Q: The target is a bacterial ASCH domain-containing protein: MSVPPHLLPFWNEFLLATGTADHGRYYDVCIFGDSEKLADELADLVLRGVKRATAGSLWSYEDQGIRPPRPGDLSIVTAWPGQPLCIIETQAVDVVPYNEVTAEFAAVEGEGDGSLAYWLESHRRYFEQECARAGRQFDERMLLACEKFKVIYQPQPRMA

The starting design is an 85-residue minibinder: MSEWRMVNLARLREPGIYHAIYERDGKRIEIVLYPNSVDVKADEGVSDEDVERVLRSFLKNTMNKPDEVVEKAIREVLEKRRAER

Structure prediction before any mutation:
Amino acid sequence: MSVPPHLLPFWNEFLLATGTADHGRYYDVCIFGDSEKLADELADLVLRGVKRATAGSLWSYEDQGIRPPRPGDLSIVTAWPGQPLCIIETQAVDVVPYNEVTAEFAAVEGEGDGSLAYWLESHRRYFEQECARAGRQFDERMLLACEKFKVIYQPQPRMA
Amino acid sequence: MSEWRMVNLARLREPGIYHAIYERDGKRIEIVLYPNSVDVKADEGVSDEDVERVLRSFLKNTMNKPDEVVEKAIREVLEKRRAER
Repeated sequence: MSVPPHLLPFWNEFLLATGTADHGRYYDVCIFGDSEKLADELADLVLRGVKRATAGSLWSYEDQGIRPPRPGDLSIVTAWPGQPLCIIETQAVDVVPYNEVTAEFAAVEGEGDGSLAYWLESHRRYFEQECARAGRQFDERMLLACEKFKVIYQPQPRMA
Repeated sequence: MSEWRMVNLARLREPGIYHAIYERDGKRIEIVLYPNSVDVKADEGVSDEDVERVLRSFLKNTMNKPDEVVEKAIREVLEKRRAER
């Protein structure tokens, strides 16, 4: 996909500000979370460098005909209403069964208290709902695309 | 009469779910497209006709869904809106 027209000014600001060459590295426009409240919370964690990973069901990528992100891919993170917030770069992607997600990955994802126990509980509820909406049954061994990323561009807030 | 304008289209990172927002005259229509269903939220005062027009354009023109899928989704969304009133 190409950068949406309404986000082109933001994308071009990023390219200019960082000296990044636009060599087809754009991957997608994304929001973390599945509600406005959660998206606001998760975006704040991303912008503060606390959230540096995410996990998505591999079957959902396959069902949509979308490849998972790969190292070097660039994504525009927006707020729920659509304002661009930052550019993230994918650093690594590992395909891992849900029940084999590690405490290290949970800490890098940085949600809640950062513990594996919190991660498993919250993500189980999320994936069960996702599976149900797609007519699928949740399986603890279902494969996840476990992505680590970093923020590479964020507009500087005006300093007082 | 102004047109409904898409102000964002994003994929929810953790699945292939799409979130789109349309605005017109300070009113919003919000679409969440799941693999096998679609949810629409609209601000108070947005008509069923506006929801249908926006949803058809999104599914047909943006997401390239076949006409049969588009019309089925519209019927289901409008039926749900009527039931909730």

How does it sit?

A: The binder's first strand and the following loop run along target V29 to I31, pairing backbone to backbone. Binder R11 and R13 form salt bridges with target D28 and E147, respectively, while the second and third strands meet the target's W80–P81 loop. All structures and binding changes here are computed by a prediction model, not measured.

Q: Is the L12F candidate better, worse or the same as the starting design, our incumbent?

A: About the same, by prediction. On the first strand, leucine rests against target D34, and phenylalanine also reaches I31, G33 and W80. Binder N8 loses its hydrogen bond to target T78, which may offset the extra packing. Leucine stays.

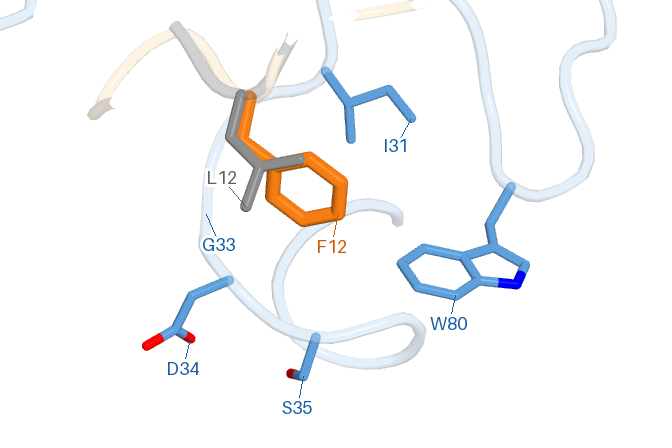
L12F beside target I31, G33, D34 and W80, with the old side chain gray, the new one orange and target residues blue. Throughout, dashed lines are the polar contacts of just the one model drawn; the text counts only contacts that most of the models share.

Q: Does R28E damage the interface?

A: Yes, predicted binding suffers, so the swap is dropped. The third-strand arginine only grazes target P81, and glutamate finds no lasting partner. The cost may be indirect, since binder N8 loses its hydrogen bonds to target H6 and T78.

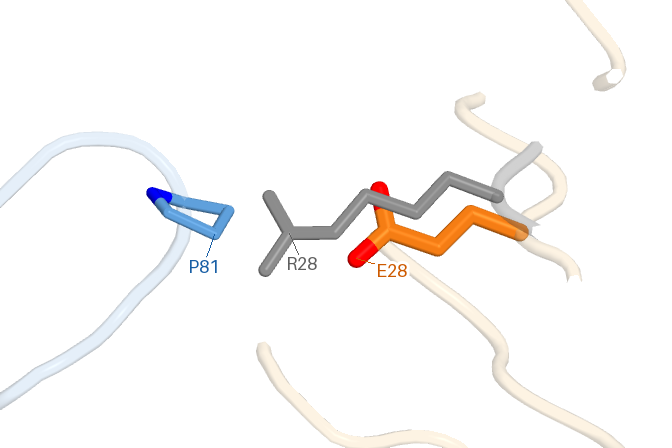
R28E near target P81.

Q: Claim: the A10E candidate binds better than the incumbent. Agree or disagree?

A: Disagree; it is predicted to bind far worse. This first-strand alanine nestles against target V29, C30 and I31, and with glutamate the binder cannot be placed reliably. Burying a larger, charged group on that nonpolar patch is probably costly. Alanine stays.

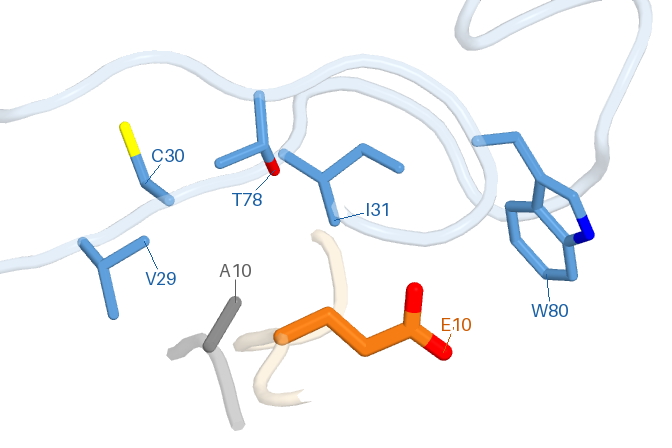
A10E with target V29, C30 and I31.

Q: What happens to binding with R13K?

A: It is expected to stay put, and arginine remains. In the loop after the first strand, lysine gives up target Y27 and S75 but keeps the packing with C30 and F32, the backbone bond to I31 and the salt bridge to E147. A long, positive side chain seems sufficient.

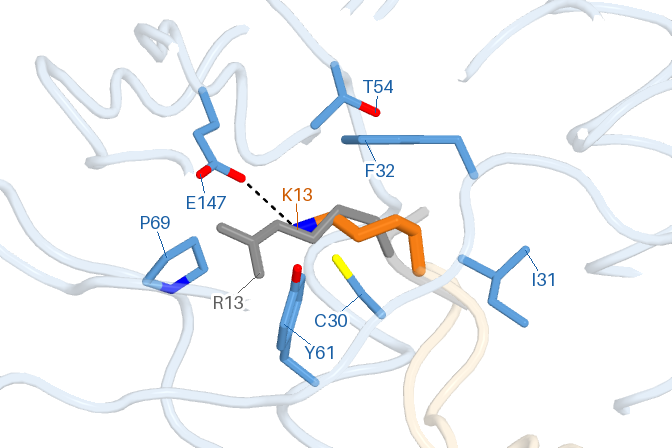
R13K among target C30, I31, F32 and E147.

Q: Is the binder worse after I21F?

A: No, it is predicted to bind better, and this candidate becomes the incumbent. Both side chains lean on target P81 from the second strand. A flat aromatic face may suit the proline ring better, enough to outweigh binder R13's lost hydrogen bond to target S75.

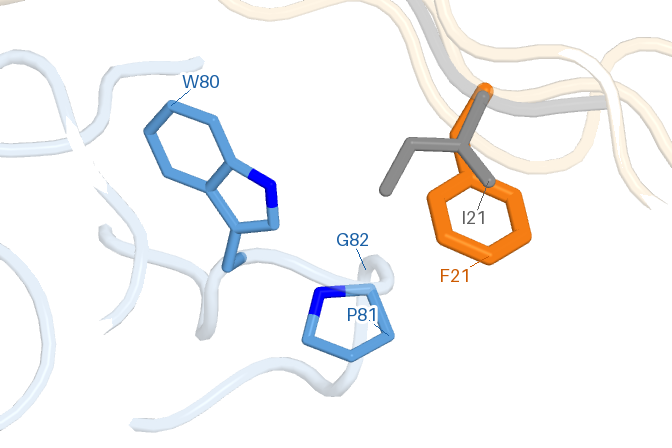
I21F beside target W80, P81 and G82.

Q: Is M6F together with E30D better, worse or the same?

A: Better, in the model, and both swaps carry forward. Phenylalanine on the first strand meets target H6, where methionine had no stable contact. On the third strand, the shorter aspartate loses glutamate's hydrogen bond to target W80. Elsewhere, binder N8 gains a bond to the backbone of target P81, and binder R13 a salt bridge to target D28. Neither swap can be credited alone.

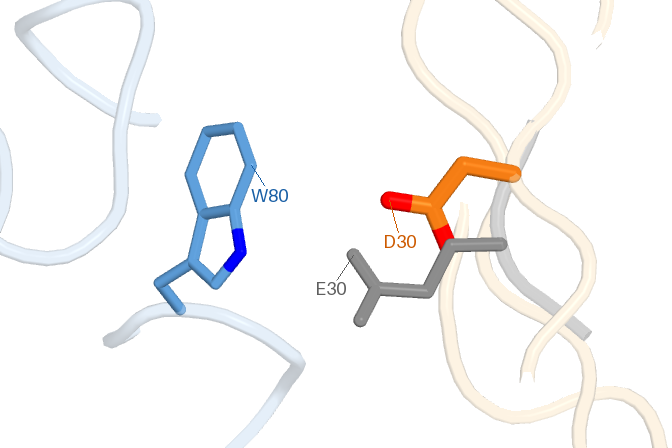
E30D next to target W80.

Q: Does pairing N8T with A10W damage the interface?

A: Yes, computed binding suffers badly, and neither is kept. On the first strand, threonine retains asparagine's hydrogen bond to target H6 but loses those to T78 and P81. Tryptophan keeps alanine's contacts and spreads onto target W80, P81 and G82. Its bulk may disturb the fit, though the two effects cannot be separated.

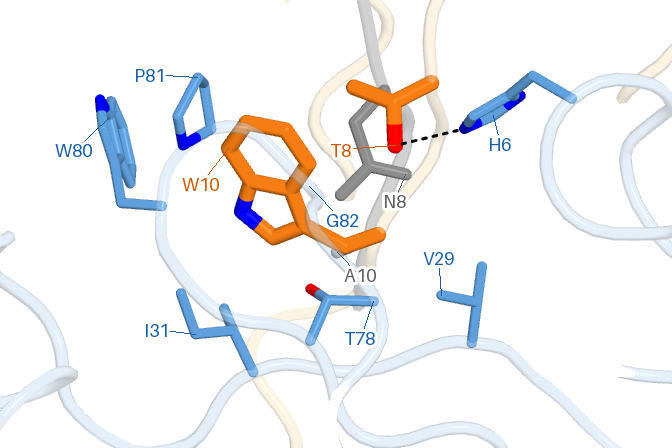
N8T and A10W with target H6, V29, I31, T78 and W80.

Q: Claim: A10L improves on the incumbent. Agree or disagree?

A: Disagree; predicted binding is far worse, so alanine stays. Leucine touches target I31 and G82 but loses V29 and C30, and binder N8 lets go of target T78. The space appears too tight even for a nonpolar residue of this size.

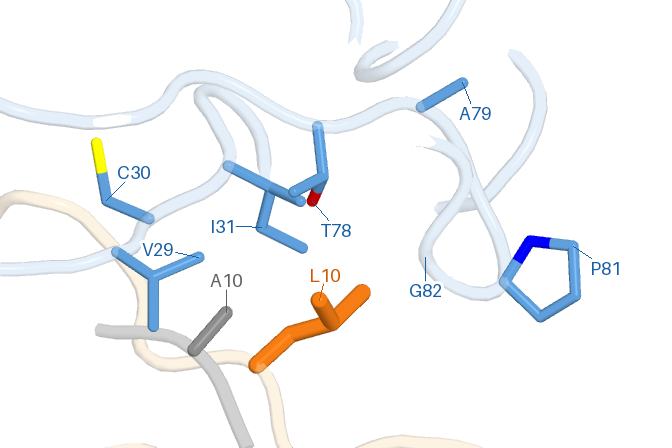
A10L among target V29, C30, I31 and G82.

Q: What happens to binding with A10G?

A: It is expected to go down, and the incumbent stands. Without alanine's methyl group, the position loses target C30 and only skims V29 and I31. Glycine probably leaves a gap and may also loosen the strand.

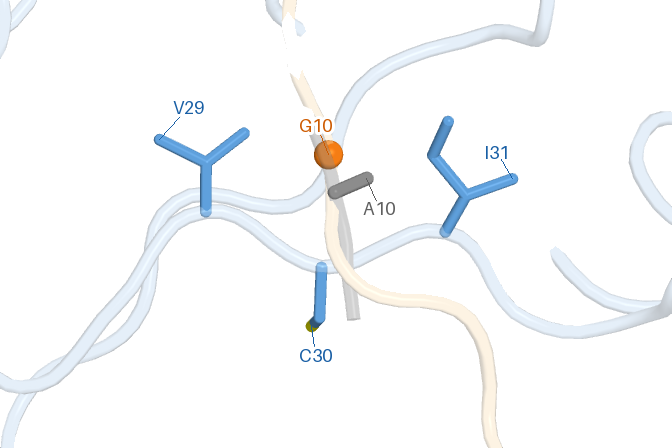
A10G opposite target V29, C30 and I31.

Q: Is the binder worse after A10V?

A: No, modelled binding is about the same, so alanine remains. Valine keeps target V29 and I31 but not C30, and binder R11 loses its backbone bond to target I31. Compact and well suited to strands, valine seems to fit without adding anything overall.

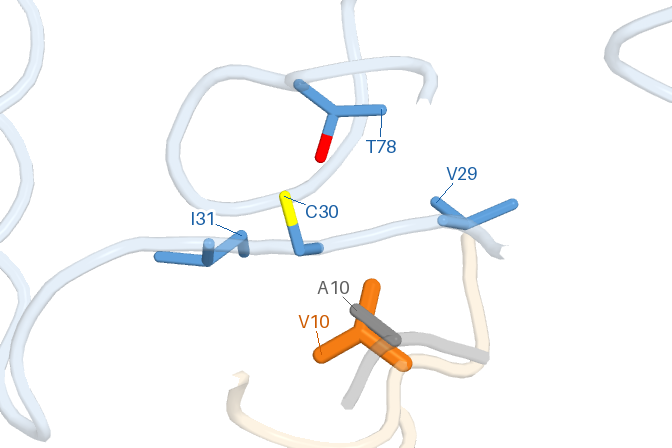
A10V with target V29, C30, I31 and T78.

Q: Is R11E better, worse or the same as the incumbent?

A: Far worse, by prediction, and it is set aside. In the incumbent, this first-strand arginine hydrogen-bonds to target Y61 and Q64. Glutamate preserves the backbone pairing with target V29 and I31 but loses those other bonds and brings a negative charge near target D28, which probably repels it.

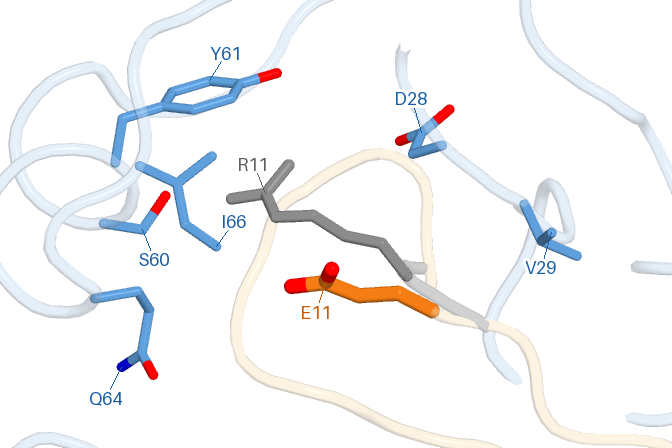
R11E near target D28, V29, Y61 and Q64.

Q: Does N8H damage the interface?

A: Yes, binding is expected to suffer, so asparagine stays. Histidine still bonds to target H6, but merely rests against T78 and P81, where asparagine makes hydrogen bonds. The ring apparently cannot reproduce the small amide's geometry.

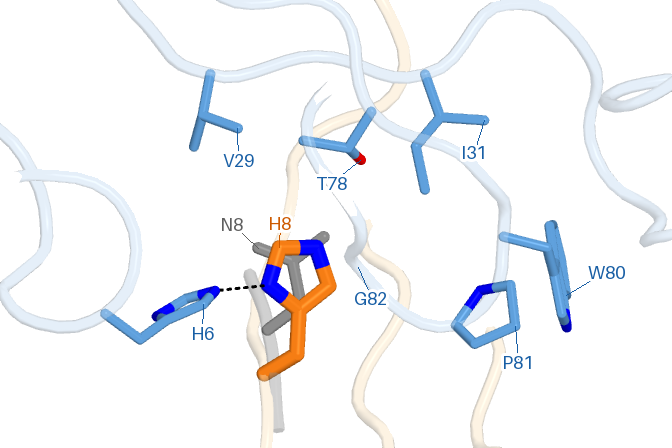
N8H among target H6, T78, P81 and G82.

Q: Claim: the Y34Q candidate binds better than the incumbent. Agree or disagree?

A: Agree, it is predicted to bind better and takes over as incumbent. Both residues lie against target R133 from the third strand. A flexible, polar glutamine may suit that charged neighbour, but the unchanged contacts do not explain the gain.

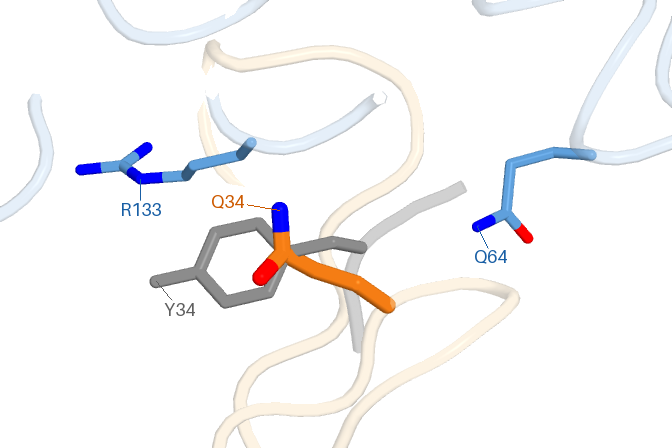
Y34Q beside target Q64 and R133.

Q: What happens to binding with E14H?

A: Predicted binding falls steeply, so glutamate is retained. In the incumbent, this loop residue only brushes target D34 and Y126. Histidine settles against Y126, while binder R11 loses its packing with target Y61, and binder L12 with target W80. The ring may shift the neighbouring strand, though the contacts hardly account for so large a drop.

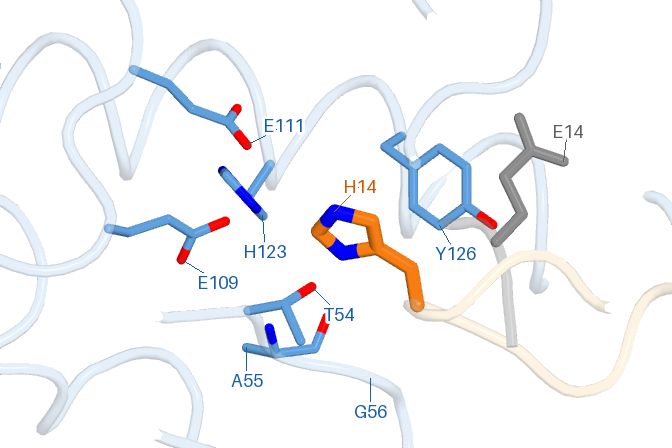
E14H near target T54, E109, E111 and Y126, with the old binder overlaid on the new pose.

Q: Is the binder worse after N8D?

A: Yes, far worse in the prediction, and asparagine stays. Its amide bonds to target H6, T78 and the backbone of P81, whereas the aspartate candidate has no dependable placement. Aspartate is nearly the same shape, but its side chain is charged and cannot donate a hydrogen bond, which suggests that this site needs a neutral donor.

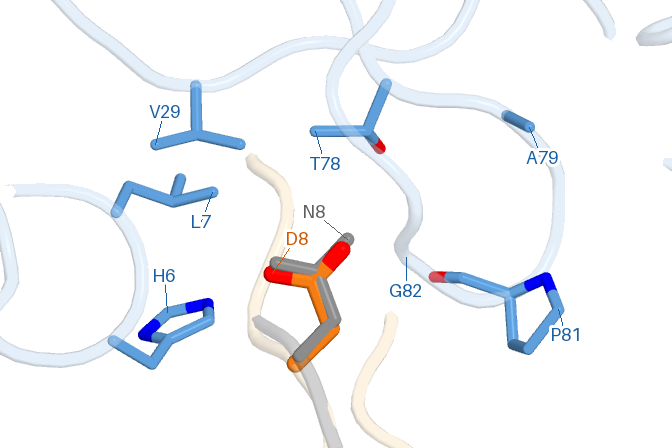
N8D overlaid on the earlier pose, with target H6, T78, P81 and G82.

Q: Is V7L better, worse or the same?

A: About the same, as computed, so valine remains. Either first-strand side chain lies against target P81, and leucine's extra length finds no new partner.

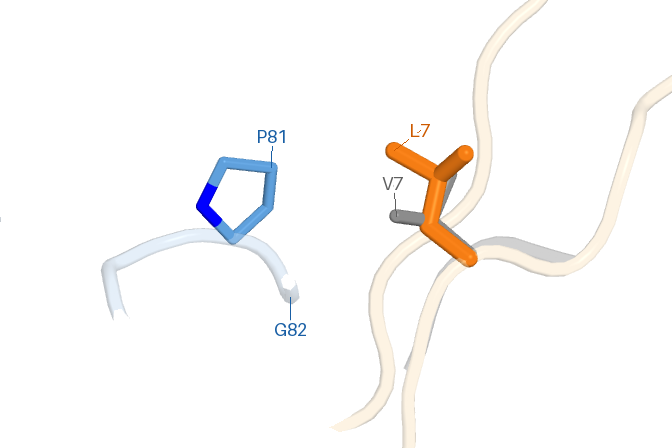
V7L beside target P81 and G82.

Q: Does I17G damage the interface?

A: No, it is predicted to benefit binding, and the swap is kept. The second-strand isoleucine makes only glancing contact with target Q64 and R133, and glycine just with Q64. Elsewhere, binder E14 gains a backbone bond to target G33 and binder R11 a salt bridge to target D28, although some contacts with target W80 and P81 go. Removing bulk may let the adjoining loop settle closer.

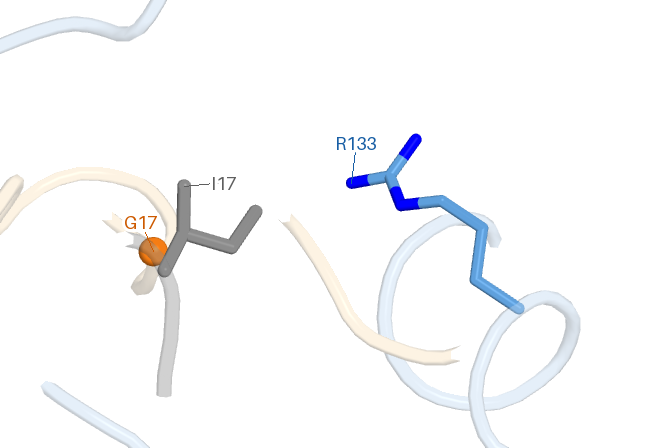
I17G near target R133.

Q: Which design is best overall?

A: The one carrying M6F, I17G, I21F, E30D and Y34Q. It has a confidently modelled interface and is predicted to bind far better than the start: MSEWRFVNLARLREPGGYHAFYERDGKRIDIVLQPNSVDVKADEGVSDEDVERVLRSFLKNTMNKPDEVVEKAIREVLEKRRAER

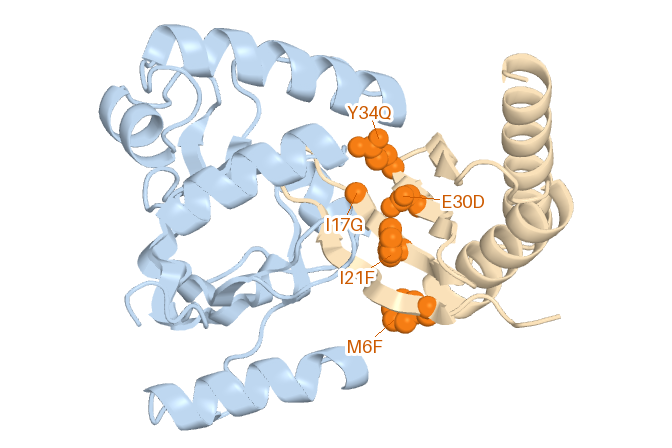
The final complex, with the target pale blue, the binder pale orange and side chains that differ from the start as orange spheres.

Q: What does this target want from a binder?

A: The predictions favor a strand paired with target V29 to I31. Along that binder strand, they prefer asparagine at 8 for hydrogen bonds to target H6 and T78, and a small nonpolar residue at 10, alanine or valine. Arginine at 11 and arginine or lysine at 13 complement target D28 and E147. Glutamate is preferred to histidine at 14, where it ends up bridging to target K51.

Around that core, they favor phenylalanine at binder position 21 against target P81, glycine at 17, glutamine at 34, and F6 with D30 as a pair. Positions 7 and 12 accept somewhat larger nonpolar residues without benefit. The predictions argue against acidic swaps at 8, 10, 11 and 28, histidine at 8, and either glycine or a bulky side chain at 10.